The starting design was a helical minibinder of 64 residues, set against a helical face of a glutamyl-tRNA amidotransferase from the Terrabacteria group, possibly a single domain of that protein. All the structures and binding outcomes described here came from computational prediction, and none was measured.

Target sequence: MKERLQKDLISAMKEHNRKKADTIKSVKAAIQMEEINSKKELSEEEMLSIVTKQVKLRKDAVKDFEKAGRQDLIDSYNEEIDILNEYLPKPLTMEEINSIIDEAFNVVNPKAQSDMGKIMKEISPKLKNRADMGEVNKIIKEKLSQI

Starting binder: SAVSREEAVRVMVRHGAEERVAEAIFDVVGASEARMRRHIPGLYRLNPPMFRRAFRELRRRAAQ

Backbone model:
Amino acid sequence: MKERLQKDLISAMKEHNRKKADTIKSVKAAIQMEEINSKKELSEEEMLSIVTKQVKLRKDAVKDFEKAGRQDLIDSYNEEIDILNEYLPKPLTMEEINSIIDEAFNVVNPKAQSDMGKIMKEISPKLKNRADMGEVNKIIKEKLSQI
Amino acid sequence: SAVSREEAVRVMVRHGAEERVAEAIFDVVGASEARMRRHIPGLYRLNPPMFRRAFRELRRRAAQ
Repeated sequence: MKERLQKDLISAMKEHNRKKADTIKSVKAAIQMEEINSKKELSEEEMLSIVTKQVKLRKDAVKDFEKAGRQDLIDSYNEEIDILNEYLPKPLTMEEINSIIDEAFNVVNPKAQSDMGKIMKEISPKLKNRADMGEVNKIIKEKLSQI
Repeated sequence: SAVSREEAVRVMVRHGAEERVAEAIFDVVGASEARMRRHIPGLYRLNPPMFRRAFRELRRRAAQ
């Protein structure tokens, strides 16, 4: 991943794509900060988790600006999210997410909201870096309320 | 003693923010770091050291 990020940064600068270059710089800085804090080089999986967090933080900012009606910033951060998604596994479709959740409900057979943790434990390995866990939590809470 | 929008944007850009983002931050939270952490925390968490430095400078200028 680091080699690809550096190559893409150089390419973005040559193309004068400032948004892409700045977005890639942000990811590289986040990886570097975590390597300093942990005093070790990150694995590919650890770097994927950092990129996933970078996407989540931008999605949260989009929600805040939706409330403020700032469409220009919404569009800008969605462009950054699209750039970052090129470094992540292909996101699951809503149909795929719902299928995984339904399968987990059949395995866990939950009876109450307190069973949320059991559902999350069952699905987390299947959704890692491929789904927005905030949205997944919302879906699971809704399904649990219907029991 | 309050800093102007133009001055605040200029400070944020000097510390590394994109101009449009700096403008939007000021329009939502003014020069208040506490308000930014409360109302647009996702953006703040993208680069906390940069925002801390920028808001420290804004507070210093507001005191002049």

The binder made contact through two stretches. In the first, its Glu18 formed a salt bridge with target Lys19 while lying near the like-charged Glu80, its Arg20 sat close to that same lysine, and its Ala24 rested on Leu73. In the second, binder Ile40 lay against target Asp64 and Phe65, Leu43 against Phe65 and Tyr77, Arg45 against Leu57, and Leu46 against Leu57, Arg58 and Tyr77. Each mutation was made in the binder and judged against the reference, meaning the best design up to that point.

The first mutant, S32N, changed a loop serine that had no stable contact with the target. It was predicted to engage the target about as tightly as the reference, and was not kept. Asn32 made no lasting contact either. Binder Arg20 moved away from target Lys19 and binder Ala24 left Leu73, with little net effect. An exchange of small polar residues away from the interface probably had little to act on.

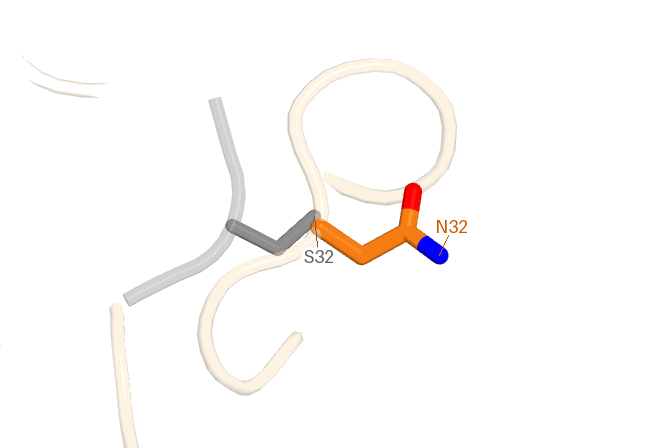
The S32N site, with no target residue near enough to draw; in the close-ups the old side chain is gray, the new one orange and target residues blue. Dashes in these pictures mark polar contacts in a single prediction; the description keeps to bonds found in a majority of the models.

G42L put a side chain on a helix 4 glycine that grazed target Leu57, Asp60 and Asp64. The mutant fell far below the reference in the prediction, and no reliable bound arrangement emerged. Glycine lets a helix approach its partner very closely, so I suspect there was no room for leucine.

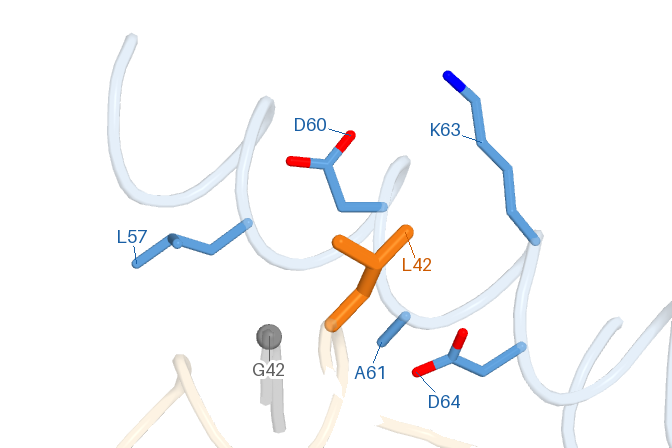
G42L, with target Leu57, Asp60, Ala61, Lys63 and Asp64.

L46E placed a carboxylate where the binder's leucine had nestled against target Leu57, Arg58 and Tyr77. Predicted binding strength shrank sharply, and the complex could not be modelled with confidence. One might have expected a salt bridge to Arg58, but an arginine also offers a long hydrocarbon stem. The site probably acted as a greasy patch, where stripping water from a charge would be costly.

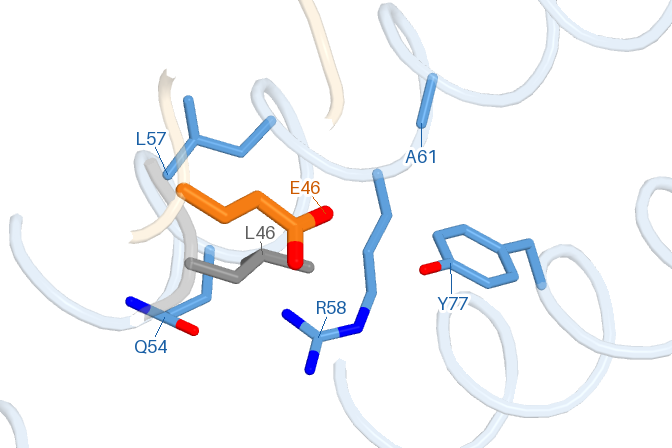
L46E, with target Gln54, Leu57, Arg58, Ala61 and Tyr77.

P49W replaced a helix 5 proline that had no persistent contact with the target. The binder bearing it was computed to hold on about as tightly as the reference, which stayed in place. The tryptophan found no steady partner, so its large ring apparently added no useful buried surface.

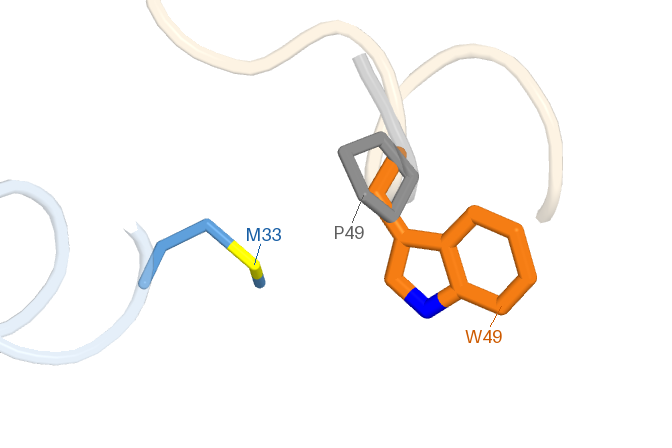
P49W, with target Met33.

V21L lengthened a helix 2 residue that only brushed target Leu73 and Tyr77. This mutant was predicted to underperform the reference, and its placement on the target was uncertain. With no dependable contacts to inspect, I can only suggest that leucine's extra reach fitted poorly where the compact valine had sat.

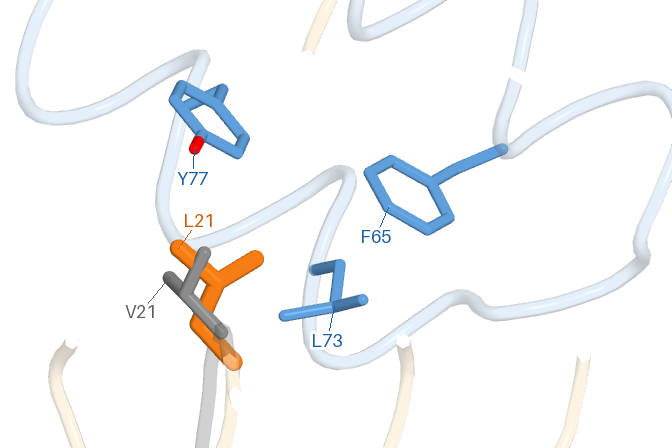
V21L, with target Phe65, Leu73 and Tyr77.

V29G removed the side chain of another helix 2 valine, one with no regular contact with the target. Predicted binding grew substantially, and the mutant became the reference. Gly29 did not engage the target either. Elsewhere, binder Glu18 was no longer close to target Glu80, and binder Ala24 lost its contact with Leu73. These shifts do not readily explain so large a gain. Glycine is often comfortable near the end of a helix, and it may have let the binder's own fold settle differently.

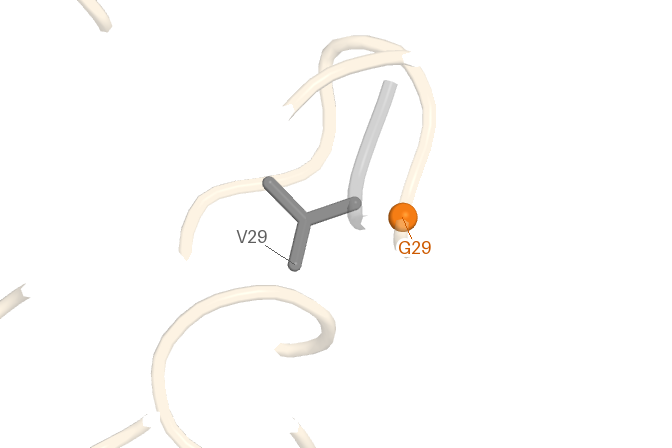
The V29G site, with no target residue near enough to draw.

On that background, L46G took away the side chain lying against target Leu57, Arg58 and Tyr77. The mutant was predicted to bind less tightly than the reference. Gly46 barely reached Leu57, and while binder Leu43 picked up target Ala61, binder Ala24 lost Phe65. Taken with the glutamate, this suggested that position 46 needed nonpolar bulk, although glycine may also have loosened the helix.

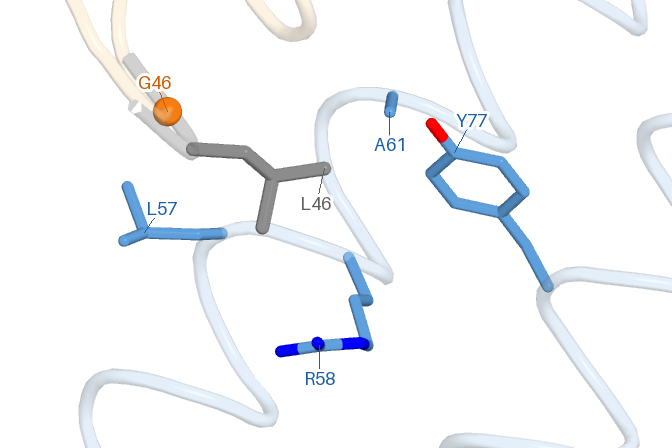
L46G, with target Leu57, Arg58, Ala61 and Tyr77.

I40F changed a loop isoleucine that, in the current reference, leaned only on target Asp64. It outperformed the reference in the prediction and was carried forward with V29G. Phe40 spread across target Asp64, Phe65 and Ala68. Around it, binder Val21 gained packing on Leu73, Ala24 on Arg70 and Pro41 on Asp64, while Ala24 gave up Phe65 and Leu43 gave up Tyr77. The broad ring probably covered this part of the target more completely and helped seat its neighbours.

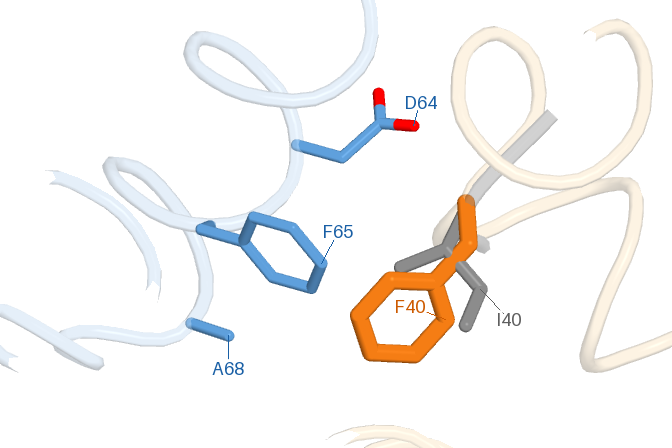
I40F, with target Asp64, Phe65 and Ala68.

E18D shortened a loop glutamate that by then had no stable partner on the target. Predicted binding persisted at about the same strength, and the reference was unchanged. Asp18 was equally unengaged, and binder Arg20 slipped off target Leu73. With the original salt bridge already gone, the length of this acid seemed to matter little.

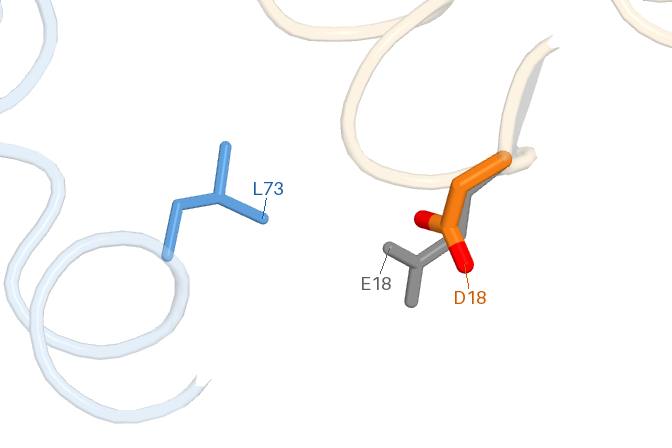
E18D, with target Leu73.

L43Y altered a helix 4 leucine that rested on target Phe65 and made a backbone hydrogen bond to Asp64. The mutant was computed to engage less tightly than the reference. Tyr43 kept both interactions and added Ala61 and Tyr77, while binder Glu18 gained a hydrogen bond to Tyr77 and Val21 reached Phe65. However, binder Leu46 lost Arg58 and Tyr77, and Ala24 lost Arg70. The larger, more polar side chain likely made its contacts at the expense of the packing at position 46.

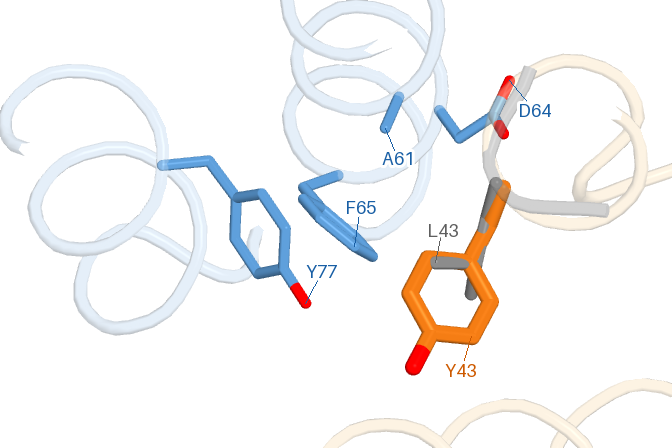
L43Y, with target Ala61, Asp64, Phe65 and Tyr77.

E18M swapped the unpartnered loop glutamate for an uncharged, flexible side chain. Its predicted standing matched the reference, so it was not adopted. Met18 only skimmed target Lys19, Ser76 and Glu80. Binder Arg20 drew away from Lys19 and Leu73, and Ala24 from Arg70. Since two acids and a methionine all fared alike, position 18 appeared to be peripheral.

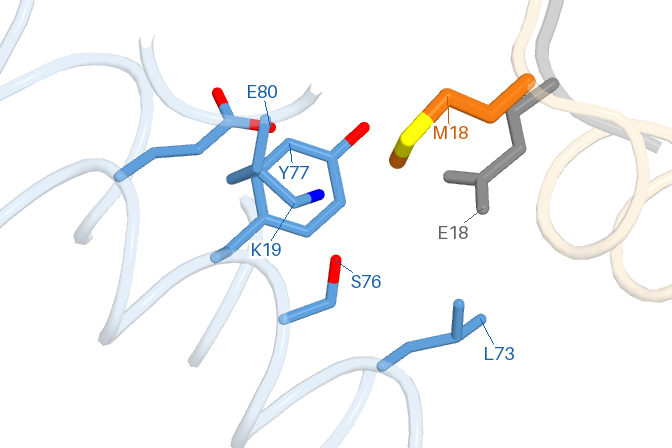
E18M, with target Lys19, Leu73, Ser76, Tyr77 and Glu80.

F40Y added a hydroxyl to the ring covering target Asp64, Phe65 and Ala68. The modelled strength of binding held roughly steady, and phenylalanine was retained. Tyr40 covered the same residues, although binder Arg20 lost its salt bridge to target Asp72, and both Arg20 and Val21 lost their packing on Leu73. The shared aromatic ring was presumably what counted.

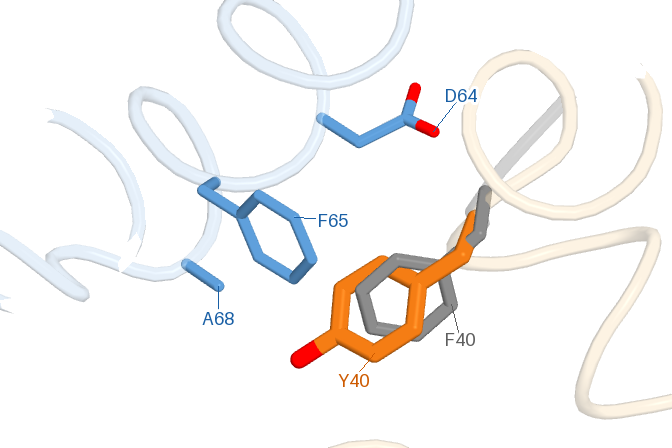
F40Y, with target Asp64, Phe65 and Ala68.

F40N exchanged that same ring on Asp64, Phe65 and Ala68 for a short amide. The binder was predicted to engage far less tightly than the reference. Asn40 touched only Asp64, and the supporting contacts of binder Val21 with Leu73, Ala24 with Arg70 and Pro41 with Asp64 all disappeared. These were the very contacts that had arrived with phenylalanine, which supported the idea that a large ring here steadied the wider interface.

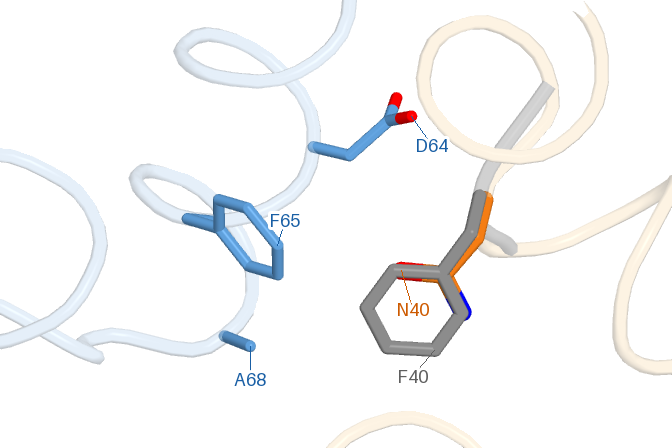
F40N, with target Asp64, Phe65 and Ala68.

L43A trimmed the leucine that lay on target Phe65 and hydrogen-bonded through its backbone to Asp64. In the prediction it roughly equalled the reference, without replacing it. Ala43 preserved both interactions, and binder Ala24 regained Phe65. Much of this position's contribution therefore seemed to come from the backbone and the first side-chain carbon.

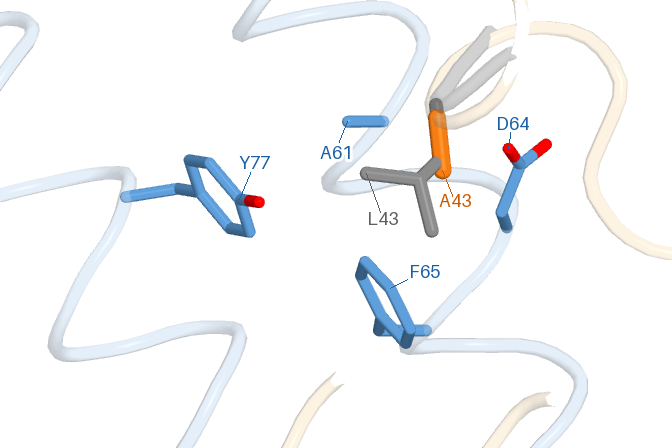
L43A, with target Ala61, Asp64, Phe65 and Tyr77.

L43N put a polar side chain of about leucine's size at the same contact with Phe65 and Asp64. Predicted binding weakened. Asn43 kept the existing interactions, packed on target Ala61, and added hydrogen bonds to Asp64, Tyr77 and the Ala61 backbone. Binder Val21 reached Phe65, but Pro41 lost Asp64 and Glu18 came close to target Glu80 again. The new bonds may not have repaid the cost of removing an amide from water. Both leucine and alanine had avoided bringing a polar group into this spot.

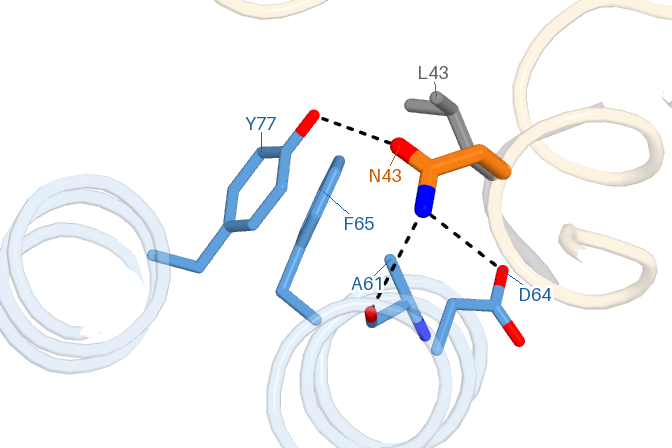
L43N, with target Ala61, Asp64, Phe65 and Tyr77.

L46M replaced the leucine against target Leu57, Arg58 and Tyr77 with an unbranched side chain. The mutant was computed to bind about as tightly as the reference, and leucine stayed. Met46 touched the same residues, suggesting that hydrophobic volume mattered more than exact shape.

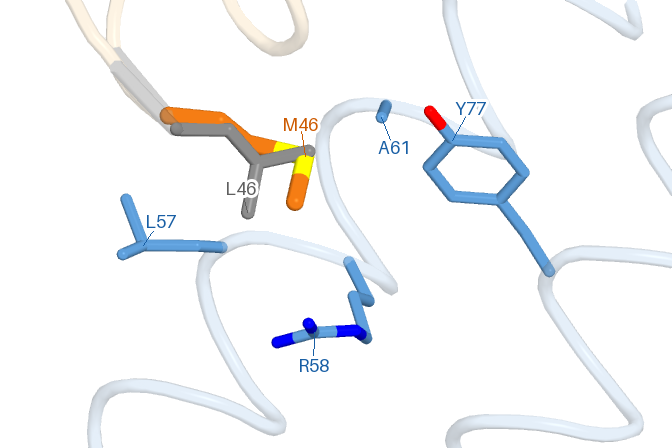
L46M, with target Leu57, Arg58, Ala61 and Tyr77.

The best design overall carried V29G and I40F. It was predicted to bind far better than the start, with a confidently modelled interface.

Final binder: SAVSREEAVRVMVRHGAEERVAEAIFDVGGASEARMRRHFPGLYRLNPPMFRRAFRELRRRAAQ

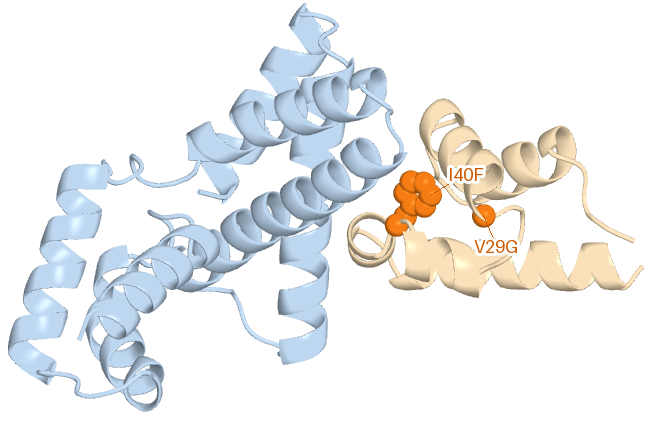
The final complex, with the target pale blue, the binder pale orange and the positions changed from the start shown as orange spheres.

Taken together, the predictions favored a binder that covered this face at two main points. Position 40 did best with an aromatic ring, phenylalanine or tyrosine, over target Asp64, Phe65 and Ala68. Position 46 needed a sizeable hydrophobic side chain, leucine or methionine, against Leu57, Arg58 and Tyr77. Between them, the backbone at binder residues 42 and 43 hydrogen-bonded to target Asp64, and the preference was for glycine at 42 and leucine or alanine at 43. Valine suited position 21, against Leu73 and Tyr77, and glycine was strongly favored at 29 despite making no contact. Salt bridges from binder Arg20 to Asp72 and Arg45 to Asp60 flanked these contacts, though neither arginine was mutated, and positions 18, 32 and 49 tolerated the changes tried. The predictions argued against added bulk at 21 or 42, a short polar residue at 40, an acid or a missing side chain at 46, and polar side chains at 43, even ones that made extra contacts.